The target was a winged helix-turn-helix domain-containing protein from an unclassified Viridibacillus, possibly a single domain of a longer chain. Its site combined a largely hydrophobic helical face with neighbouring loops and strands.

Target sequence: MKKKIVYMNAGYIYLRILLPLKEFELLFLFATNCEQVFTRDHLLEKIWGLDYEGTERTVDMHIRKIRKSLESLAIPIEIQTLRNIGYRLGERHE

Starting binder, a 73-residue minibinder: QKLRIASLFLKIAISQAYQILENDEHDEEHLKLLIRFLPFLEKNFKNDEEIREIIEEFRELIIELIEEEEEEQ

Structure prediction before any mutation:
């Protein structure tokens, strides 16, 4: 099954995408706090928990996957990197 | 910007709910997140007629997912 399929319903166009749990959790956190910048440590703790033994690069890898998903959907939102601070969700301004 | 981004994410959340329901791949954590999105939407888009019907459709999807998870238990 392809990750991006557009569904038509009465008066609406629905995207066909299924994000893995961690990517959906991240995007949800960003979308409900769209003005907030999250550090990589903060995201690790919130999404993976205190007992996660991985590194902050886990966050970077998932952010990359979310970016590819958002790009393929042509939705005008993007995850923005704030250098040496972290990430936040913002609107894409071509 | 805050509300515009949330409305765009609503499209993704609806797609997520449909995919979970269609594939019958329930995940308690996915469902918890979808349920938490409803009060956020109702609080922030209370007076938005254009989005209201979309929110109601999302609510119906969440109810259906809840019923399927209860059946699994």
């Amino acid at each position: 099954m392809k990750k991006k399929i557009v569904y038509m319903n009465a008066g609406y166009i629905y995207l066909r995408i299924l994000l893995p749990l961690k990517e959906f959790e991240l995007l949800f956190l960003f979308a409900t706090n769209c003005e907030q910048v999250f550090t990589r440590d903060h995201l690790l703790e919130k999404i993976w928990g205190l007992d996660y033994e991985g590194t902050e690069r886990t966050v970077d890898m998932h952010i990359r996957k979310i970016r590819k998903s958002l790009e393929s959907l042509a939705i005008p939102i993007e995850i923005q990197t704030l250098r040496n601070i972290g990430y936040r969700l913002g609107e894409r301004h071509e | 910007q805050k509300l515009r981004i949330a409305s765009l994410f609503l499209k993704i959340a609806i797609s997520q709910a449909y995919q979970i329901l269609e594939n019958d791949e329930h995940d308690e954590e996915h469902l918890k997140l979808l349920i938490r999105f409803l009060p956020f939407l109702e609080k922030n888009f209370k007076n938005d007629e254009e989005i209201r019907e979309i929110i109601e459709e999302f609510r119906e999807l969440i109810i259906e997912l809840i019923e399927e998870e209860e059946e699994e238990q």

The binder's first helix ran from the target's Cys34 and Glu91, past Ile75 and Phe24, to the loop spanning Leu15 to Leu19. Its second helix lay along the target's Leu21, Phe24, Phe28 and Thr32. All structures, and every gain, loss or neutral effect described here, were computational estimates, not measurements. Each trial edited the template, meaning the best design up to that point.

Trial 1 changed glutamate 22 to proline, and the predicted effect on binding was a large impairment. The binder's Glu22, in the first helix, had only grazed the target's Arg16, yet the variant could not be placed reliably on the target. Proline lacks a backbone amide hydrogen and may have distorted the helix. The edit was dropped.

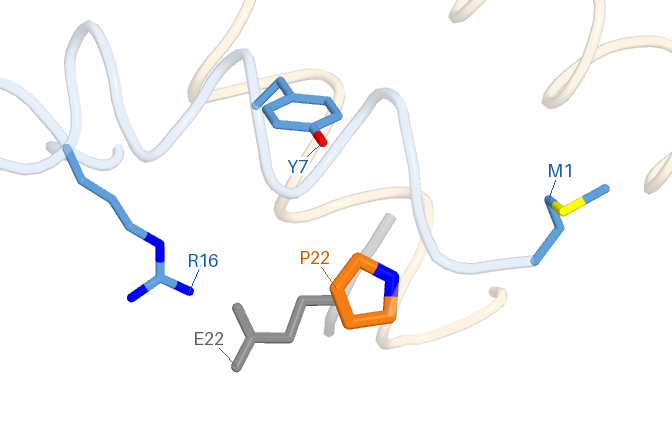
Glutamate 22 to proline near the target's Met1, Tyr7 and Arg16, with the old side chain gray, the new one orange and target residues blue. These views use one predicted model apiece and draw its polar contacts as dashes; a bond that most other predictions lack is treated as absent in the text.

Trial 2 combined glutamine 1 to tyrosine, glutamate 25 to isoleucine and leucine 34 to glutamate. The modelled interface was much less stable, and the template stayed. The binder's Gln1 and Glu25 had made only glancing contacts, whereas its Leu34 had rested on the target's Phe24. No dependable complex emerged. A charge beside that aromatic ring was a plausible cause, though it was not tested alone.

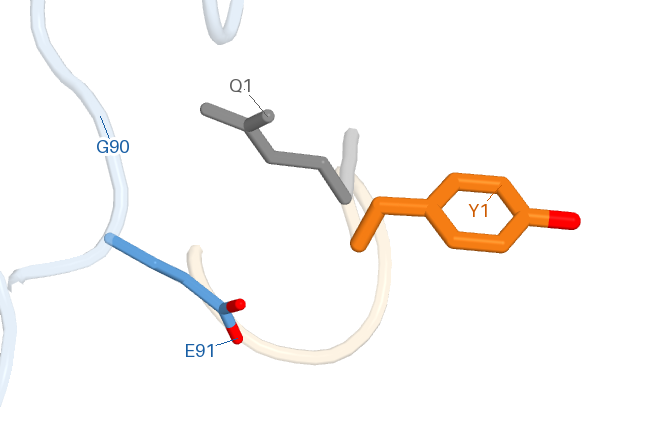
Glutamine 1 to tyrosine near the target's Gly90 and Glu91.

In trial 3, the asparagine 23 to serine variant's predicted binding paralleled the template's. Neither side chain, late in the first helix, held a steady contact with the target. Elsewhere the binder's Ser15 lost its hydrogen bond to the backbone of the target's Leu15, with little apparent cost. The edit was not kept.

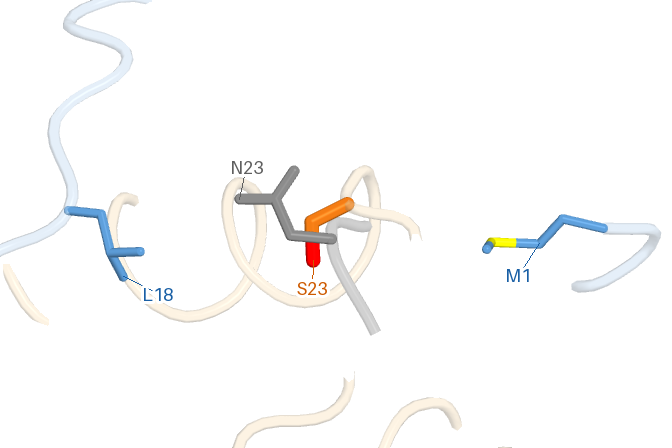
Asparagine 23 to serine, shown with the target's Met1 and Leu18.

Trial 4 changed leucine 8 to tyrosine, a probable improvement in computed binding. From the first helix, both side chains lay against the target's Ile75, Pro76 and Ile77. Since the partners were the same, the contacts alone did not explain the gain, but a broad ring may have covered this hydrophobic patch more fully. Tyr8 entered the template.

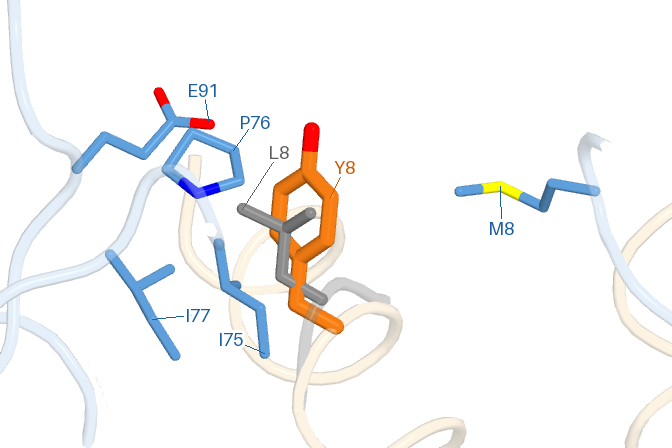
Leucine 8 to tyrosine beside the target's Ile75, Pro76 and Ile77.

After arginine 36 to methionine and phenylalanine 40 to leucine in trial 5, the interface was predicted to be far less stable. In the second helix, the binder's Arg36 had leaned on the target's Phe28, and its Phe40 on the target's Thr32. The variant found no convincing position. Both replacements were smaller and may have covered this face poorly, but their effects could not be separated. Neither was kept.

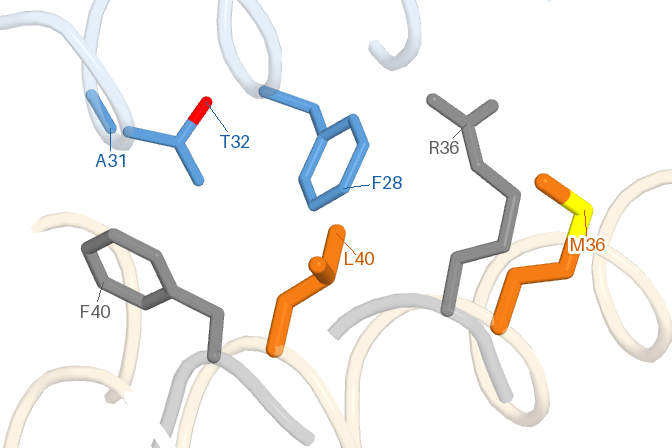
Phenylalanine 40 to leucine and arginine 36 to methionine, with the target's Phe28, Ala31 and Thr32.

Trial 6 paired isoleucine 5 to valine with glutamate 60 to arginine, and modelled binding roughly matched the template's. The shorter Val5 kept the target's Cys34, Ile77, Leu89 and Gly90 as partners but no longer reached Glu91. Binder position 60, in the third helix, had no lasting contact with either charge, while the binder's Tyr18 picked up the target's Tyr7. Valine appeared to preserve the essential hydrophobic packing, but the template stood.

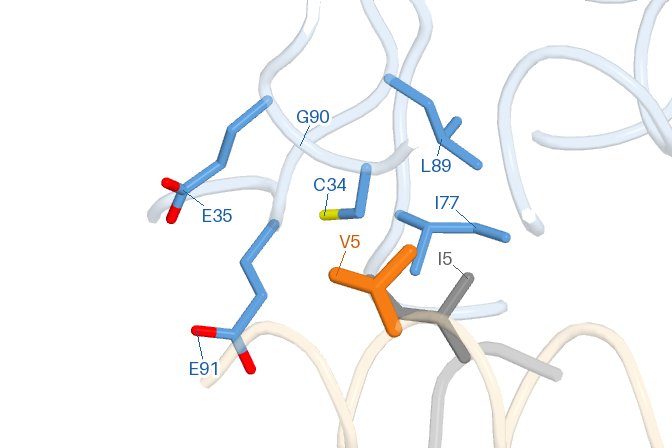
Isoleucine 5 to valine among the target's Cys34, Ile77, Leu89, Gly90 and Glu91.

Trial 7 brought together arginine 4 to aspartate, alanine 13 to glycine and glutamate 22 to alanine. The computed result was a severe impairment, and all were discarded. In the template, the binder's Arg4 and Glu22 formed salt bridges with the target's Glu91 and Arg16 respectively, and its Ala13 brushed the target's Phe24. The variant's placement was uncertain. Lost salt bridges, repulsion between aspartate and Glu91, and a helix loosened by glycine could each have contributed.

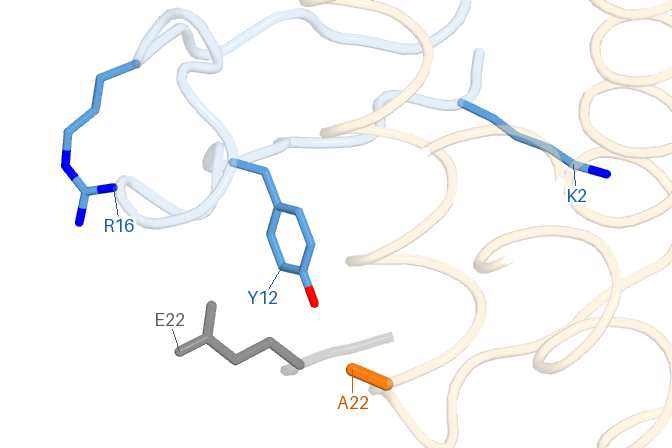
Glutamate 22 to alanine near the target's Lys2, Tyr12 and Arg16.

With isoleucine 14 to methionine, serine 15 to asparagine and glutamine 16 to glutamate in trial 8, the modelled interface was less stable. The binder's Ser15 had hydrogen-bonded to the backbone of the target's Leu15 and Ile17, whereas Asn15 only skimmed the target's Tyr14 and Ile17. The new Glu16 retained glutamine's packing and its bond to the target's Leu19 backbone, and Met14 just reached the target's Val6. The lost serine bonds or the added charge may have been responsible. The template was retained.

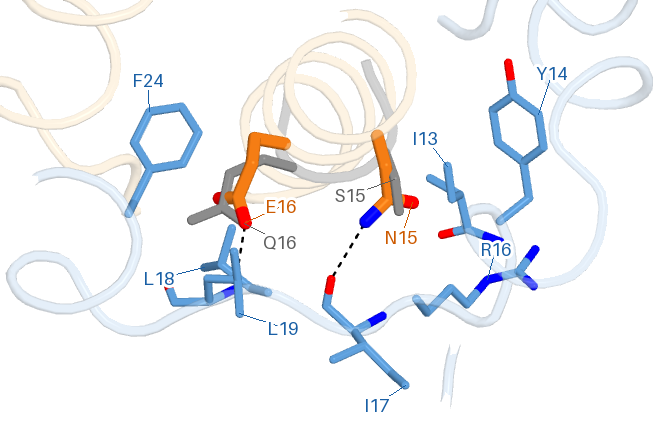
Glutamine 16 to glutamate and serine 15 to asparagine, with the target's Tyr14, Ile17, Leu18, Leu19 and Phe24.

In trial 9, the phenylalanine 37 to tryptophan variant fell far below the template in predicted binding. The binder's Phe37 had sat against the target's Phe28 and Thr32, and with tryptophan no reliable arrangement was found. The space between the helices probably suited a plain phenyl ring better than anything larger. Phe37 stayed.

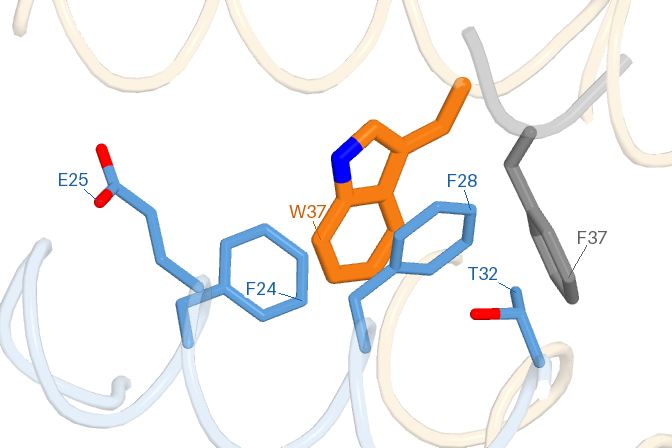
Phenylalanine 37 to tryptophan facing the target's Phe24, Glu25, Phe28 and Thr32.

Trial 10 changed phenylalanine 40 to asparagine, a large probable impairment in computed binding, and was set aside. The small polar side chain gave up the contact with the target's Thr32. Farther away, the binder's Ile12 left the target's Ile75 and its Ser15 lost the bond to the target's Ile17. New packing on the target's Phe24 and Leu21 did not compensate, suggesting that the ring had helped seat the whole binder.

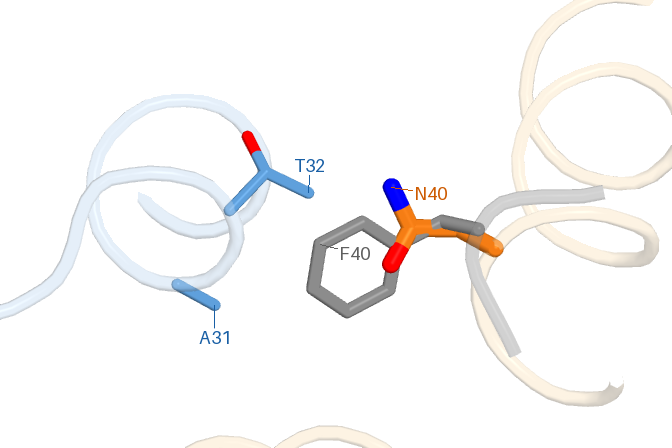
Phenylalanine 40 to asparagine beside the target's Ala31 and Thr32.

Leucine 61 to glycine and glutamate 64 to tryptophan, in trial 11, left the interface much less stable in the prediction. Neither new residue engaged the target, and of the old ones only Glu64 had grazed its N-terminus. Even so, the binder's Ser15, Gln19 and His30 each lost a contact. Glycine may have weakened the third helix and its support for the binding face. Both edits were dropped.

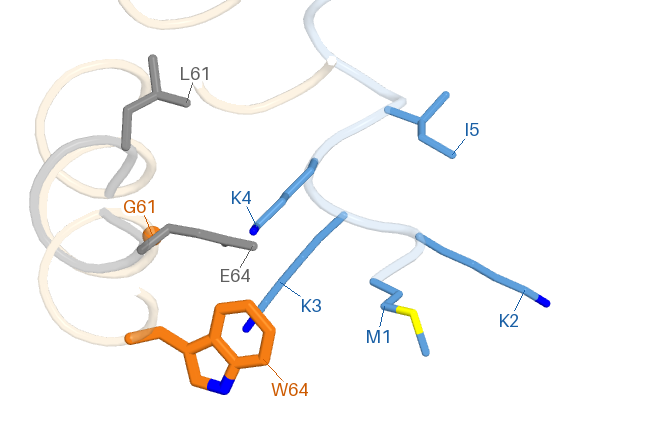
Glutamate 64 to tryptophan and leucine 61 to glycine, shown with the target's Met1 through Ile5.

The trial 12 variant, with glutamate 22 to glutamine and phenylalanine 37 to tyrosine, was computed to bind far less well than the template and was not kept. Neutral Gln22 lay against the target's Ile5 instead of forming a salt bridge with Arg16. Tyr37 kept the target's Phe28 but lost Thr32, and the binder's Ser15 lost its bond to the target's Ile17. The result was consistent with little spare room at position 37, although the missing charge might also have mattered.

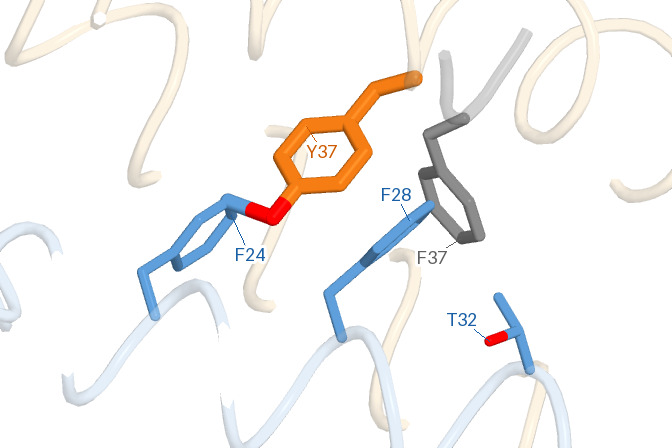
Phenylalanine 37 to tyrosine with the target's Phe24, Phe28 and Thr32.

Trial 13 joined isoleucine 5 to valine with phenylalanine 9 to tryptophan, giving a large predicted impairment. The binder's Phe9 had nestled among the target's Phe24, Leu27, Phe28 and Ala31, and the variant had no trustworthy bound position. Because valine had been tolerated in trial 6, crowding by tryptophan was the likelier cause. The template was unchanged.

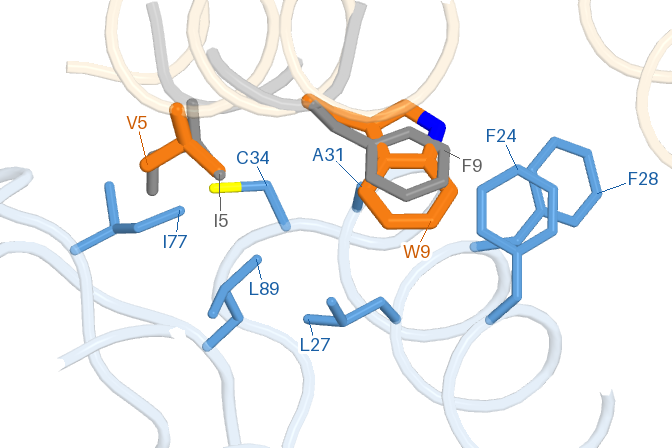
Isoleucine 5 to valine and phenylalanine 9 to tryptophan, with the target's Phe24, Leu27, Phe28, Ala31 and Cys34.

After glutamine 1 to isoleucine and lysine 11 to tyrosine in trial 14, the computed interface was far less stable. Ile1 brushed the target's Glu91 just as glutamine had. Lys11 had lain on the target's Leu15, whereas Tyr11 met the target's Tyr12, and the binder's Ile5 lost touch with Glu91. These modest differences did not readily explain so large a drop. Neither edit was kept.

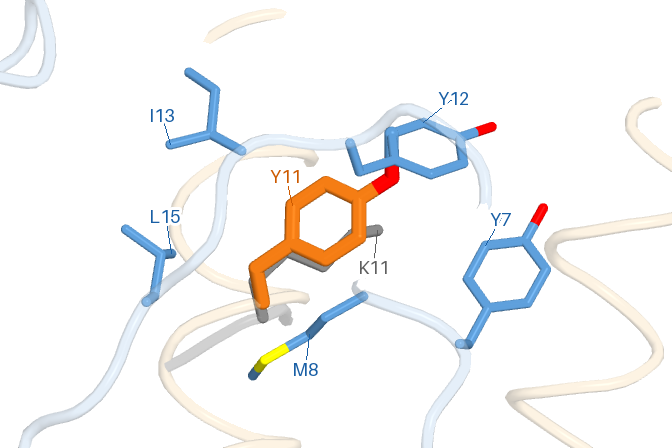
Lysine 11 to tyrosine near the target's Tyr7, Met8, Tyr12 and Leu15.

In trial 15, the variant with glutamine 1 to serine and leucine 33 to isoleucine outperformed the template in predicted binding. Ser1 made a backbone hydrogen bond to the target's Glu91. In the second helix, Ile33 kept leucine's contacts with the target's Phe24 and Glu25 and also reached Phe28, perhaps because its branching fitted better. Either edit could have outweighed the binder's Ile5 slipping off the target's Ile77, and both were carried forward.

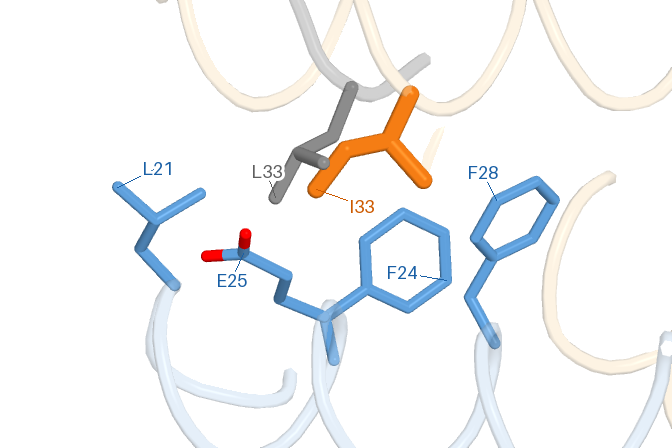
Leucine 33 to isoleucine against the target's Leu21, Phe24, Glu25 and Phe28.

Trial 16 combined lysine 11 to leucine, aspartate 27 to asparagine and histidine 30 to phenylalanine, a probable improvement in modelled binding. Lys11 had been touching the target's Tyr12 in this template, while Leu11 settled on the target's Leu15. Phe30 gave up histidine's hydrogen bond to the target's Leu19 backbone but added Pro20 to its contacts with Leu21 and Phe24. Loop position 27 stayed clear of the target. Elsewhere the binder's Ile5, Ile12 and Glu57 gained the target's Ile77, Leu73 and Val6 respectively. Better hydrophobic matching was a reasonable explanation, though no edit was isolated. All three entered the template.

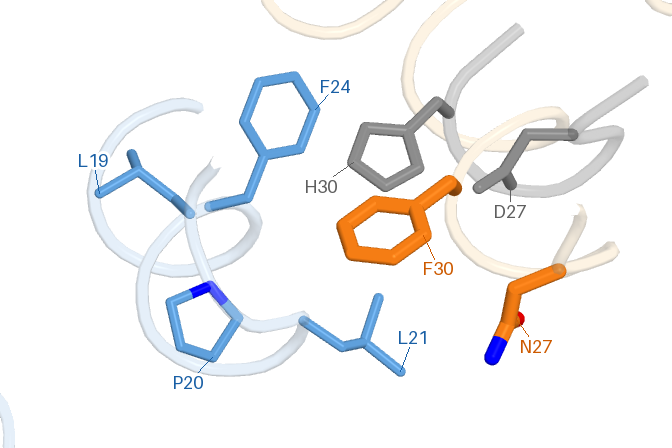
Histidine 30 to phenylalanine and aspartate 27 to asparagine, with the target's Leu19, Pro20, Leu21 and Phe24.

With tyrosine 18 to lysine in trial 17, the interface was predicted to be about as stable as before. The binder's Tyr18 had only skimmed the target's Lys4, and lysine made no consistent contact. The binder's Gln19 and Glu22 engaged the target's Arg16, while its Glu57 left the target's Val6, changes that may have offset one another. The template kept Tyr18.

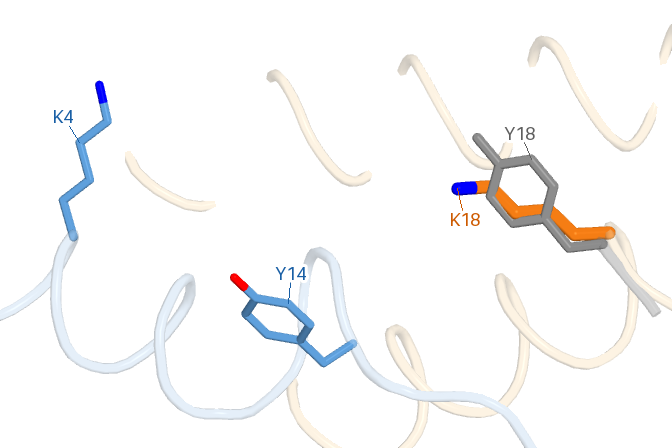
Tyrosine 18 to lysine near the target's Lys4 and Tyr14.

Trial 18 applied phenylalanine 40 to asparagine to the updated template, and the variant's computed binding was far poorer. Asn40 hardly reached the target's Thr32, and the binder shifted. Despite some new packing, its Arg36 left the target's Phe28 and its Ser15 lost the bond to the target's Ile17. As in trial 10, the ring seemed to hold the binder in register. The edit was dropped.

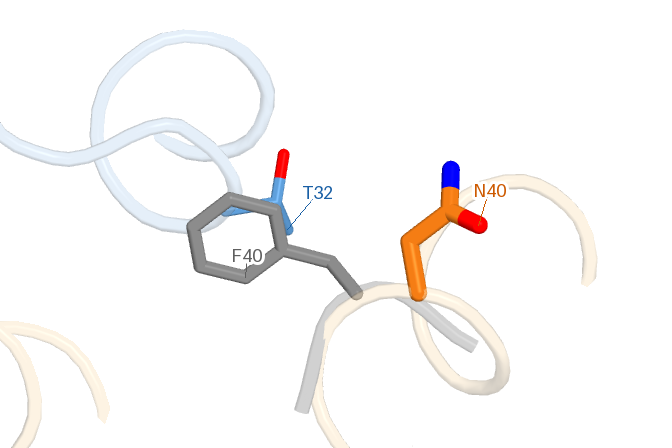
Phenylalanine 40 to asparagine at the target's Thr32, with the old binder superimposed on the new pose.

The best design overall came from trial 16 and carried Ser1, Tyr8, Leu11, Asn27, Phe30 and Ile33. It was predicted to bind far better than the starting binder, with a confidently modelled interface.

Final sequence: SKLRIASYFLLIAISQAYQILENDEHNEEFLKILIRFLPFLEKNFKNDEEIREIIEEFRELIIELIEEEEEEQ

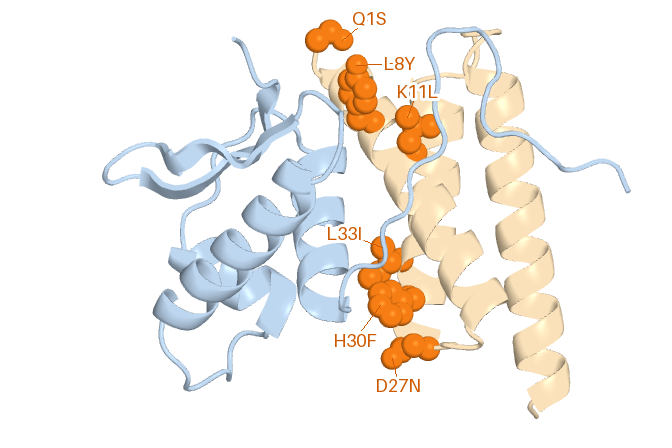
The whole final complex, with the target pale blue, the binder pale orange and side chains that differ from the start as orange spheres.

For this target, the predictions favored close-fitting hydrophobic side chains on the binder's first two helices. Phenylalanine suited binder positions 9, 37 and 40, along the target's face from Phe24 to Thr32. Tyrosine at 8 suited the target's Ile75 to Ile77, with isoleucine at 12 nearby and isoleucine or valine at 5 against the target's Cys34 and Leu89. Leucine at 11, phenylalanine at 30 and isoleucine at 33 were favored as parts of combined edits.

The favored designs also kept polar partners: binder Ser15 and Gln16 for the exposed backbone of the target's Leu15 to Leu19 loop, and binder Arg4 and Glu22 near the target's Glu91 and Arg16. Binder positions 18, 23 and 60 tolerated the polar replacements tried.

The clearest things to avoid were tryptophan at 37, asparagine at 40 and proline at 22. Combined edits also argued, less directly, against a larger ring at 9, tyrosine at 11 or 37, acidic residues at 4 or 34, and glycine within the helices.